Antibody edits against a Methylobacterium CPCC domain protein

The target was a cysteine-rich CPCC domain-containing protein from Methylobacterium, and the sequence used may be just one domain of it. The site consisted of a short helical stretch and the loops on either side. The binder was an antibody Fv, numbered here sequentially along each chain rather than by an antibody scheme.

Target sequence: MGQNRTSTEGASRKVTFLGRGLGLRSPTKLTLLVCPLCSQRNGDRMAEKGVCEWCAYEPAERDEEPFGTER

Starting design: VH: QVQLVQSGAEVKKPGASVKVSCKGSGYTFTKQFMHWVRQAPGQRLEWIGEILPKSGKPYYNQKFKGRVTLTVDISASTAYMELSSLRSEDTAVYYCARYSHGGGTYSGLDVWGQGTLVTVSS VL: DVVMTQSPLSLPVTPGEPASISCRSSQSLVDSYGSYYFNWYLQKPGQSPQLLIYGVSNRFSGVPDRFSGSGSGTDFTLKISRVEAEDVGVYYCMQGLKDPDTFGQGTKVEIK

Co-folded model of the target and the binder:
């Protein structure tokens, strides 16, 4: 990720999905930056939708965990 | 061969609804977004929305909020676009189009249906 | 909404001559990674649109090399080095970075 998108969205926090991928979680949405399934970097449009543009995966809420959770 | 085949032309009165079908073949239907785009006579293309068939989750152009419903029937490899409360300005050719994830960092609408003319007249 | 503005809107050409179409967006179409969400489509008479160029400059499969795209930021150009009879139709630019996807007005290319 070449730049930080969190400055305009307020209280977003980094999350992973069972130790994989990367997202930014706010109270209202998930911005999916790196797909936990295929590991590809997501483009901005699909990132904002919380969907991987490569494999169409939507991460499960139950798999979501704070960034840095030990595996 | 990848194809999108749409249902036939429709003539409707104002206030009615229309539901256009789009059957996909030759590819894995569940793994690619289906988009809907319309073109009124003499006008530019206008994006209506998109749907991911695997989850059935739709995304709409806010211009059509409350009037459009996108759905899929996975077992039939068919997407549907329903537009309600029709007005004369909804007269257009309606297209379905597949969004390609063809392995690049960016793609486009690479396969289009043949289009469905919807005429709304009083 | 991102406004896409094409010029010219009508482009009569002589076969074998070059053609050039401009498209300007109301905001930058580059994402955070330097990728552009900008495409060109061609709608031939009586047909559905077809993808011609994606990502500013990448020819879609089967598109002849006489077609080339260029541009950056908000200004984009499609060039046809030698127009052929099969190139007639309406050319649309499109942005896919911001919802909703938006298209230009179209440029009608016709042989005179």
């Amino acid at each position: 990720m070449g730049q930080n998108r969190t400055s305009t969205e307020g209280a977003s926090r980094k999350v992973t999905f069972l130790g994989r991928g990367l997202g930014l979680r706010s109270p209202t949405k998930l911005t999916l930056l790196v797909c936990p399934l295929c590991s590809q970097r997501n483009g901005d449009r699909m990132a904002e939708k919380g969907v991987c543009e490569w494999c169409a995966y939507e991460p499960a809420e139950r798999d979501e965990e704070p960034f840095g959770t030990e595996r | 061969q990848v194809q999108l085949v749409q249902s036939g032309a429709e003539v409707k009165k104002p206030g009615a609804s229309v539901k256009v079908s789009c059957k996909g073949s030759g590819y894995t239907f569940t793994k690619q977004f289906m988009h809907w785009v319309r073109q009124a006579p003499g006008q530019r293309l206008e994006w209506i929305g998109e749907i991911l068939p695997k989850s059935g989750k739709p995304y709409y152009n806010q211009k059509f909020k409350g009037r459009v419903t996108l759905t899929v029937d996975i077992s039939a490899s068919t997407a549907y676009m329903e537009l309600s409360s029709l007005r004369s300005e909804d007269t257009a050719v309606y297209y379905c189009a597949r969004y390609s994830h063809g392995g690049g960092t960016y793609s486009g609408l690479d396969v289009w249906g043949q289009g469905t003319l919807v005429t709304v007249s009083s | 909404d991102v406004v896409m503005t094409q010029s010219p809107l009508s482009l009569p050409v002589t076969p074998g001559e070059p053609a050039s179409i401009s498209c300007r967006s109301s905001q930058s179409l580059v994402d955070s990674y330097g990728s552009y969400y900008f495409n060109w489509y061609l709608q031939k008479p009586g047909q559905s649109p077809q993808l011609l160029i994606y990502g500013v400059s990448n020819r879609f499969s089967g598109v002849p090399d006489r077609f080339s795209g260029s541009g950056s930021g908000t200004d984009f150009t499609l060039k046809i080095s030698r127009v052929e009879a099969e190139d007639v139709g309406v050319y649309y630019c499109m942005q896919g970075l911001k919802d909703p996807d938006t298209f230009g007005q179209g440029t009608k290319v016709e042989i005179k």

Nothing was tested at the bench, so all structures and effects on binding are a model's predictions.

The target's helix carried Asp44, Arg45, Met46 and Lys49, with Arg41 in the loop before it and Val51, Glu53, Trp54, Ala56 and Glu58 in the loop after. At the start, heavy Glu50, light Asp99 and light Asp101 formed an acidic cluster around the basic pair, Arg45 and Lys49. Each candidate was made from the working design, meaning the best one up to that point, and compared with it.

The first candidate was heavy L52D, in CDR-H2, where the leucine rested against target Val51 and Ala56. It was computed to be neutral and was not kept. The pose shifted, and the aspartate lay near the like charge of target Glu58. Heavy Lys54 gained contact with Glu58 and heavy Tyr99 hydrogen-bonded to target Glu53, while light Asp99 lost its salt bridge to target Lys49. The gains and losses may have cancelled.

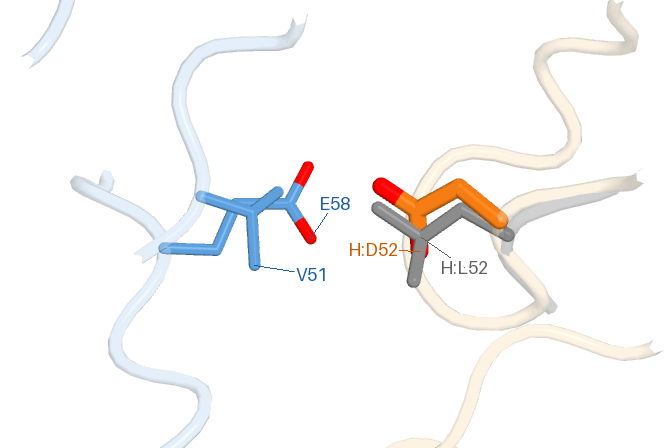
Heavy L52D near target Val51 and Glu58, with the old binder laid onto the new pose, the old side chain gray, the new one orange and target residues blue. These views use one predicted model apiece and draw its polar contacts as dashes; the text goes by what most predictions agree on, which may be fewer bonds.

Heavy Y59V + G104V changed a CDR-H2 tyrosine that lay against target Lys49 and a CDR-H3 glycine that grazed target Trp54. The pair was computed to be unfavorable. The complex could not be placed reliably, leaving no new contacts to inspect. Valine may have been too short to cover the lysine, or too restrictive for the glycine's loop, but the effects were not separated.

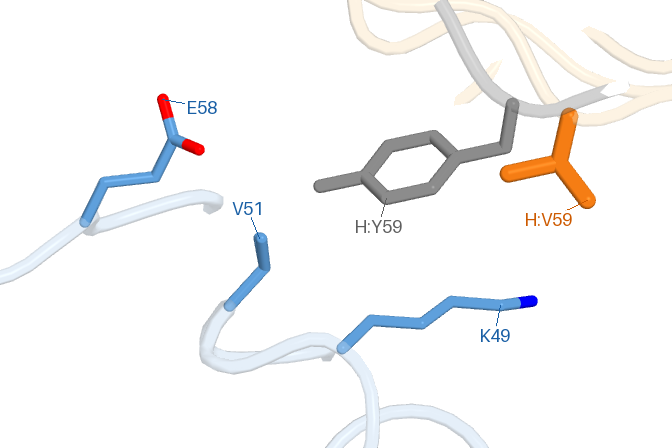
Heavy Y59V with target Lys49, Val51 and Glu58.

Next came heavy E50Q + light K98Q. The CDR-H2 glutamate had salt bridges to target Arg45 and Lys49, while the CDR-L3 lysine had no consistent partner on the target. This candidate was computed to be favorable and became the working design. Heavy Gln50 hydrogen-bonded to Lys49, and light Gln98 just reached Arg45. Heavy Tyr99 took over from heavy His101 in contacting target Glu53. With two light-chain aspartates already serving the basic pair, another carboxylate may not have repaid the cost of shedding its water, though this candidate alone could not assign the credit.

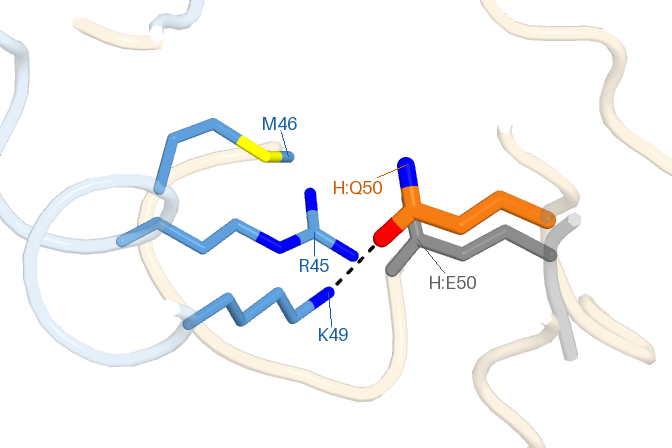
Heavy E50Q with target Arg45, Met46 and Lys49.

Light Q98W put a large aromatic group in place of the glutamine that skimmed target Arg45. It was computed to be unfavorable. The tryptophan made no more contact than the glutamine had, and heavy Gln50 lost its hydrogen bond to target Lys49. The bulk probably disturbed the nearby polar network without adding useful packing.

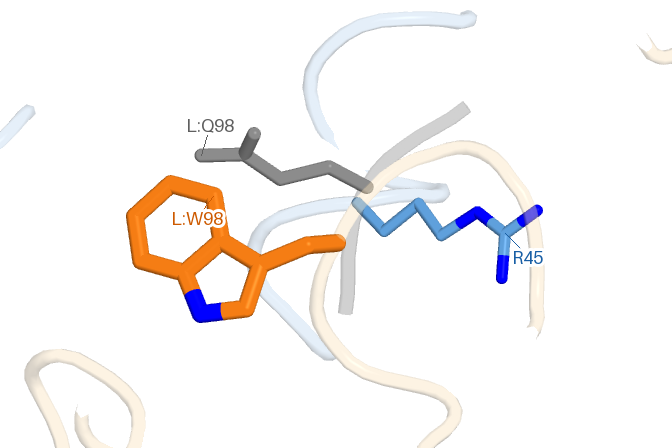
Light Q98W beside target Arg45.

In CDR-L1, light D31N neutralized an aspartate that sat against target Asp44, acid next to acid. The computed result was essentially unchanged, and the aspartate stayed. The asparagine only brushed target Gly43 and Asp44, so any relief from repulsion may have been offset by looser contact.

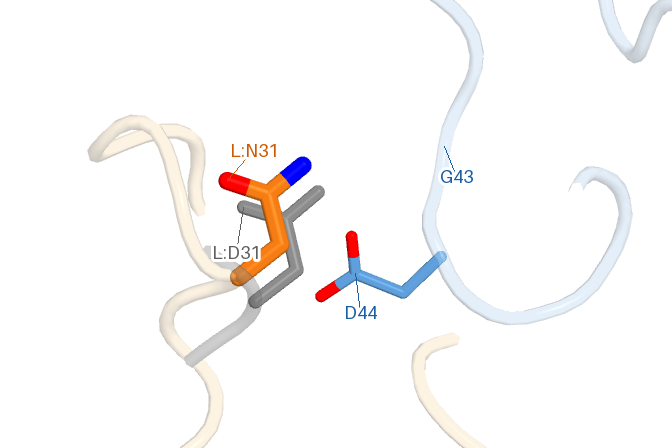
Light D31N with target Gly43 and Asp44.

Heavy F33H + K57D altered the CDR-H1 phenylalanine covering target Met46 and Val51 and the CDR-H2 lysine paired with target Glu58. Together they were computed to be strongly unfavorable, and no trustworthy binding pose emerged. A more polar ring would be expected to suit that hydrophobic patch poorly, and the charge reversal could have turned attraction to Glu58 into repulsion. Either or both could have been responsible.

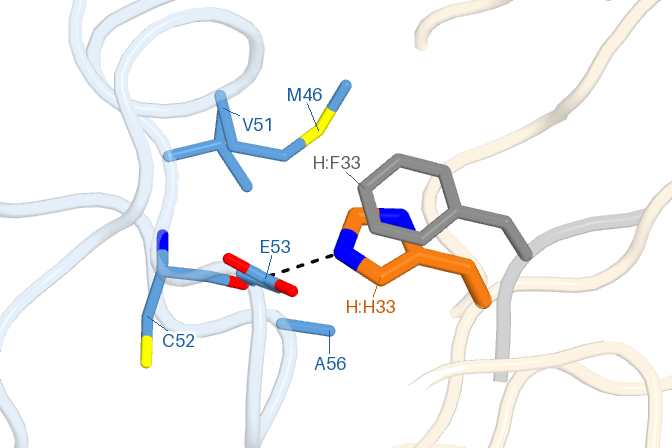
Heavy F33H among target Met46, Val51, Cys52, Glu53 and Ala56.

Heavy Y106F removed the hydroxyl from a CDR-H3 tyrosine at the fringe of target Glu53 and Trp54. This was computed to be neutral and was left behind. The phenylalanine had no persistent target contact, and heavy Tyr99 stopped packing against Glu53. The hydroxyl apparently contributed little.

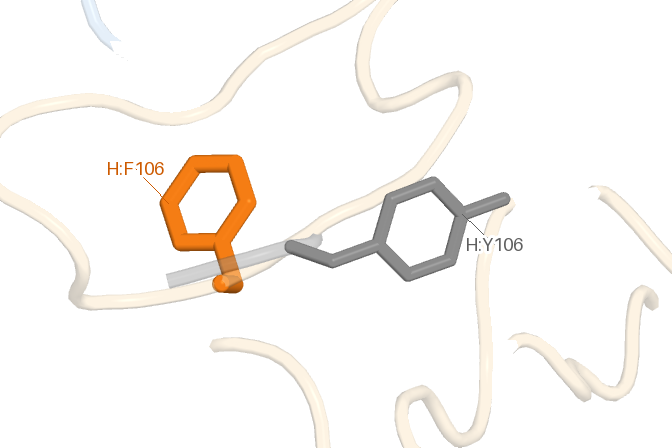
Heavy Y106F, with the old binder laid onto the new pose and no target residue near enough to draw.

Light Y33N replaced a CDR-L1 tyrosine that leaned on target Arg41. The edit was computed to be strongly favorable and was carried forward. The asparagine still packed against Arg41, but also hydrogen-bonded to it and to the backbone of target Asn42. Across the interface, heavy Pro53 settled onto target Ala56, and heavy Lys57 lost its salt bridge to target Glu58. The likely explanation was that a short amide, able to both donate and accept hydrogen bonds, matched this polar loop better than a long aromatic side chain.

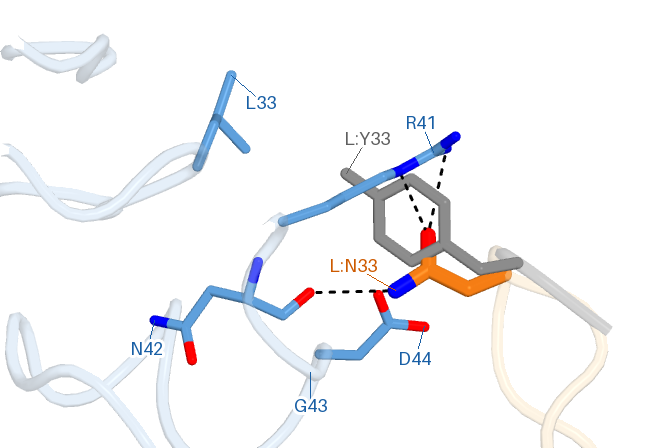
Light Y33N with target Leu33, Arg41, Asn42, Gly43 and Asp44.

Heavy Q50E + G104P restored the acid where glutamine hydrogen-bonded to target Lys49, and replaced a glycine in faint contact with target Gln40 and Trp54. The combination was computed to be unfavorable. The glutamate formed a salt bridge with Lys49 and the proline packed against Trp54, but target Glu53 lost its contact with heavy Phe33 and its hydrogen bond to heavy Tyr99, and heavy Pro53 left target Ala56. Those losses may have outweighed the local gains.

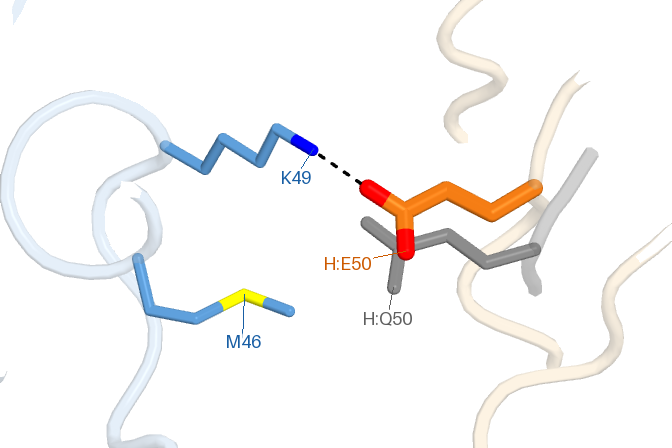
Heavy Q50E with target Met46 and Lys49.

Heavy Q50E was then tried alone, again replacing the amide bonded to target Lys49. It too was computed to be unfavorable. The salt bridge formed, and heavy Tyr59 and light Asp31 gained hydrogen bonds to the target backbone, yet heavy Tyr99 and Pro53 came away from target Glu53 and Ala56. This isolated a predicted preference for glutamine in this background. A plausible reading was that extra charge in an already acidic cluster cost more than the salt bridge returned.

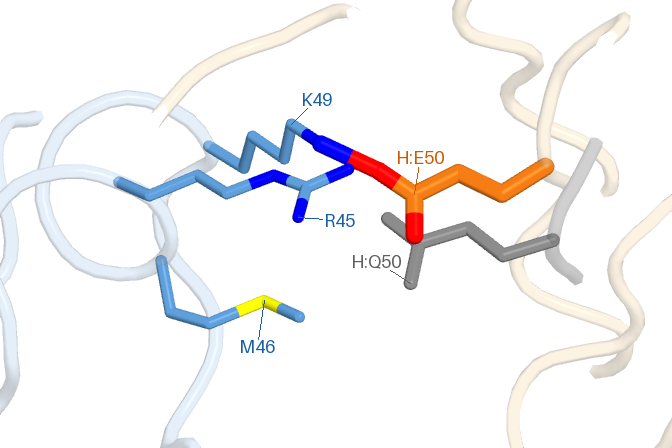
Heavy Q50E with target Arg45, Met46 and Lys49.

Heavy F33V + light G96F shrank one side chain and added another. The phenylalanine by then covered target Met46, Val51, Glu53 and Ala56, and the CDR-L3 glycine bonded to target Arg45 through its own backbone. The pair was computed to make little difference and was not adopted. Heavy Val33 only grazed Met46 and Ala56, light Phe96 kept the backbone bond, and light Asp31 gained one to the backbone of target Asp44. The contacts did not clearly explain why so much lost packing was tolerated.

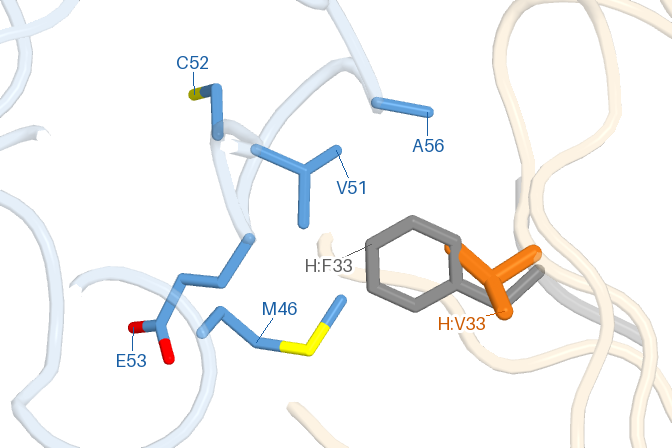
Heavy F33V among target Met46, Val51, Cys52, Glu53 and Ala56.

Light Q98Y exchanged the glutamine at the edge of target Arg45 for tyrosine, a change computed to be strongly unfavorable. The ring hardly engaged Arg45. Heavy Lys57 regained its salt bridge to target Glu58, and heavy Leu52 replaced Pro53 against target Ala56, but heavy Gln50 lost its bond to target Lys49. Both aromatics at light 98 thus broke the same bond, suggesting an indirect disturbance, although the size of this penalty remained unexplained.

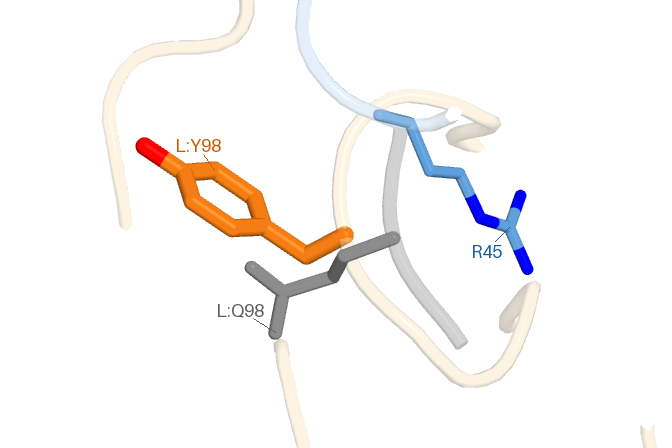
Light Q98Y beside target Arg45.

Heavy T105M lengthened a CDR-H3 residue in glancing contact with target Trp54. It was computed to be neutral, so threonine remained. The methionine touched Trp54 just as lightly, as might be expected at a peripheral position.

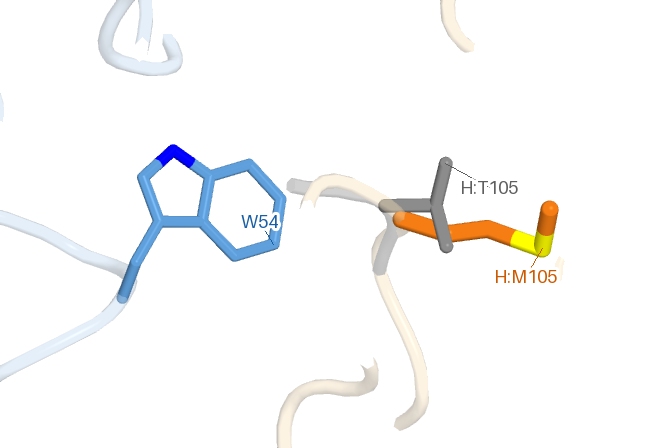
Heavy T105M beside target Trp54.

With heavy Y59W, the ring lying along target Lys49 was enlarged. The computed outcome was about level, and tyrosine was retained. The tryptophan covered Lys49 and also reached target Val51. Nearby, target Ala56 traded heavy Pro53 for Leu52, and target Glu58 traded a hydrogen bond from heavy Ser55 for a salt bridge from heavy Lys57. Either ring seemed able to support the lysine's aliphatic stem.

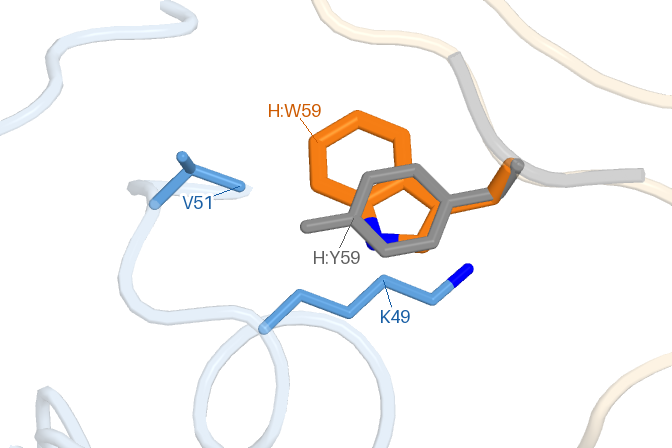
Heavy Y59W with target Lys49 and Val51.

Light S32N + D101Y changed a serine that held target Asp44 by both backbone and side-chain hydrogen bonds, and an aspartate salt-bridged to target Arg45. This was computed to be strongly unfavorable. The asparagine still touched Asp44 but kept only the backbone bond, while the tyrosine offered Arg45 packing and a hydrogen bond without a countercharge. Light Gly96 lost its bond to Arg45, and heavy Gln50 switched from target Lys49 to Arg45. Both edits plausibly loosened the hold on the helix, in unknown proportions.

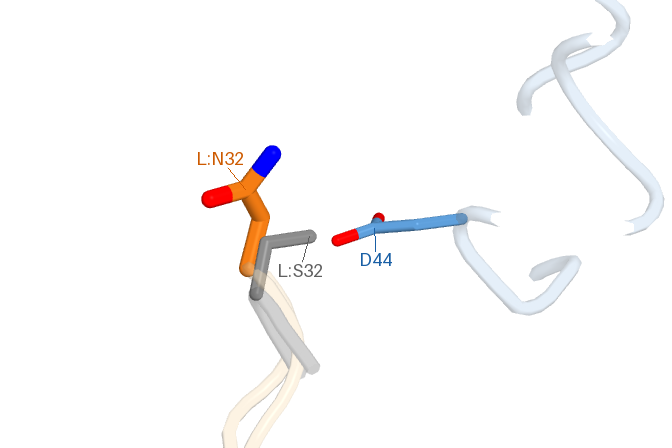
Light S32N beside target Asp44.

Light S32K + D99M replaced the same serine at target Asp44, along with the aspartate that bridged target Arg45 and Lys49. Here too the result was computed to be strongly unfavorable. The lysine kept the backbone bond and lay against Asp44 without forming a salt bridge, and the methionine merely packed against the basic pair. Heavy Gln50 again moved to Arg45, and heavy Tyr99 lost its bond to target Glu53. Packing seemed a poor substitute for these polar contacts, though neither edit was tested alone.

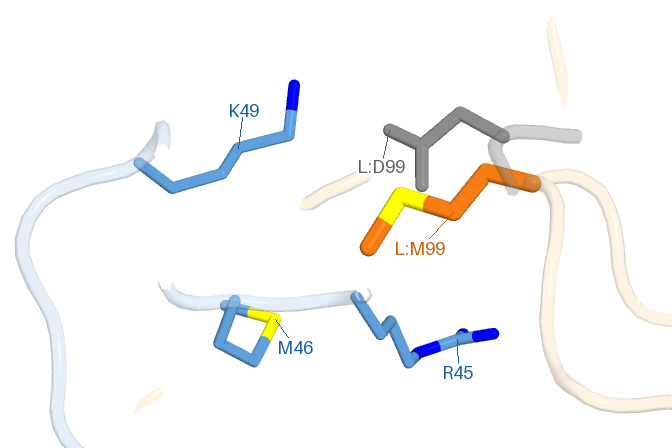
Light D99M with target Arg45, Met46 and Lys49.

Heavy S55M + light G96D involved a CDR-H2 serine hydrogen-bonded to target Glu58 and the glycine whose backbone held target Arg45. The candidate was computed to be unfavorable. The methionine scarcely reached Glu58, and the aspartate kept the backbone bond without gaining a salt bridge. Heavy Leu52 and Tyr99 also lost packing against target Glu58 and Glu53, respectively. The missing hydroxyl or the additional acid near the cluster could each have contributed.

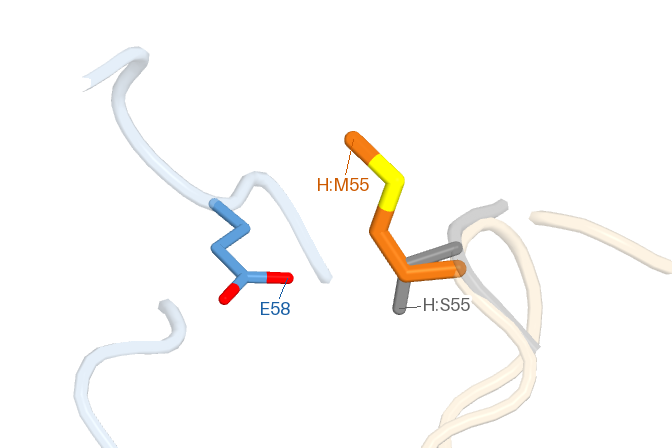
Heavy S55M beside target Glu58.

Heavy H101S + Y106E changed two CDR-H3 residues around target Trp54. The histidine packed against it and hydrogen-bonded to its backbone, while the tyrosine made only marginal contact. The pair was computed to be favorable and was kept. The serine preserved both of the histidine's interactions, the glutamate stayed marginal, and light Asp31 gained a bond to the backbone of target Asp44. A smaller residue may have done the same job with less crowding, but the contacts changed too little to show which edit mattered.

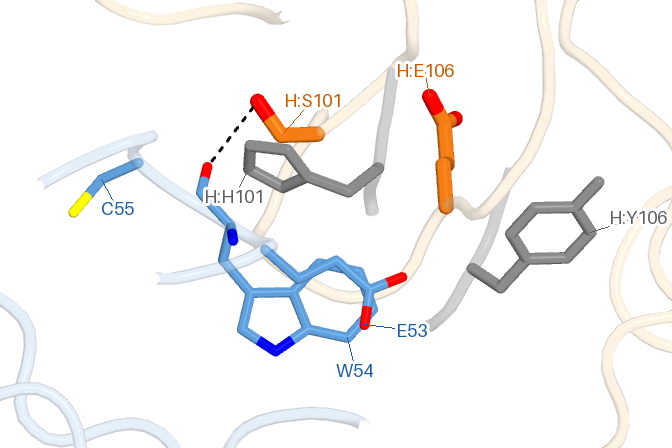
Heavy H101S + Y106E with target Glu53, Trp54 and Cys55.

That candidate was the best overall, carrying heavy E50Q + H101S + Y106E and light Y33N + K98Q. It was computed to be far more favorable than the start, and its interface was predicted with confidence.

Final design: VH: QVQLVQSGAEVKKPGASVKVSCKGSGYTFTKQFMHWVRQAPGQRLEWIGQILPKSGKPYYNQKFKGRVTLTVDISASTAYMELSSLRSEDTAVYYCARYSSGGGTESGLDVWGQGTLVTVSS VL: DVVMTQSPLSLPVTPGEPASISCRSSQSLVDSNGSYYFNWYLQKPGQSPQLLIYGVSNRFSGVPDRFSGSGSGTDFTLKISRVEAEDVGVYYCMQGLQDPDTFGQGTKVEIK

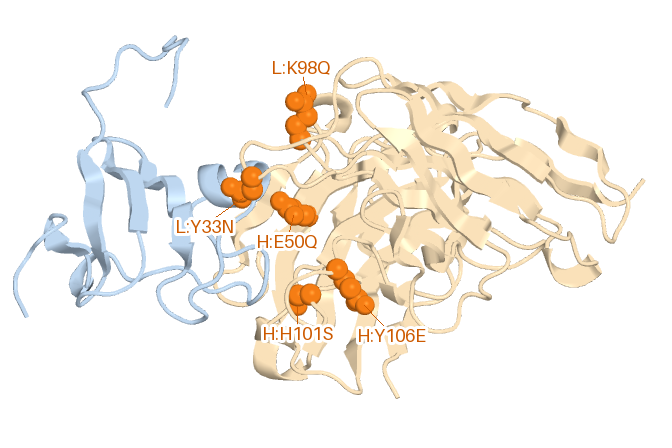
The whole final complex, with the target pale blue, the binder pale orange and side chains that differ from the start as orange spheres.

Taken together, the predictions favored a polar grip on the target's helix. Light Asp99 and Asp101 supplied the countercharge for target Arg45 and Lys49, supported by the backbone of light Gly96 and by a neutral glutamine at heavy 50. Light Ser32 held target Asp44. The clearest single gain came from asparagine at light 33, a small hydrogen-bonding residue facing target Arg41 and Asn42.

On the heavy side, the favored design had an aromatic ring at 59 along target Lys49, with Phe33, Leu52 and Pro53 over the patch formed by target Met46, Val51 and Ala56, although positions 33 and 52 tolerated some change. Hydroxyl-bearing residues served the target's later loop: heavy Tyr99 and light Tyr37 at Glu53, heavy Ser101 at Trp54, and heavy Ser55 at Glu58. Heavy Ser101 was only assessed together with heavy Glu106.

The predictions argued most directly against aromatics at light 98 and glutamate at heavy 50. Paired edits also cautioned against replacing light Ser32 together with either CDR-L3 aspartate, and against heavy F33H + K57D, heavy Y59V + G104V and heavy S55M + light G96D. An added salt bridge or a larger side chain was not enough to improve predicted binding when the surrounding hydrogen bonds were lost.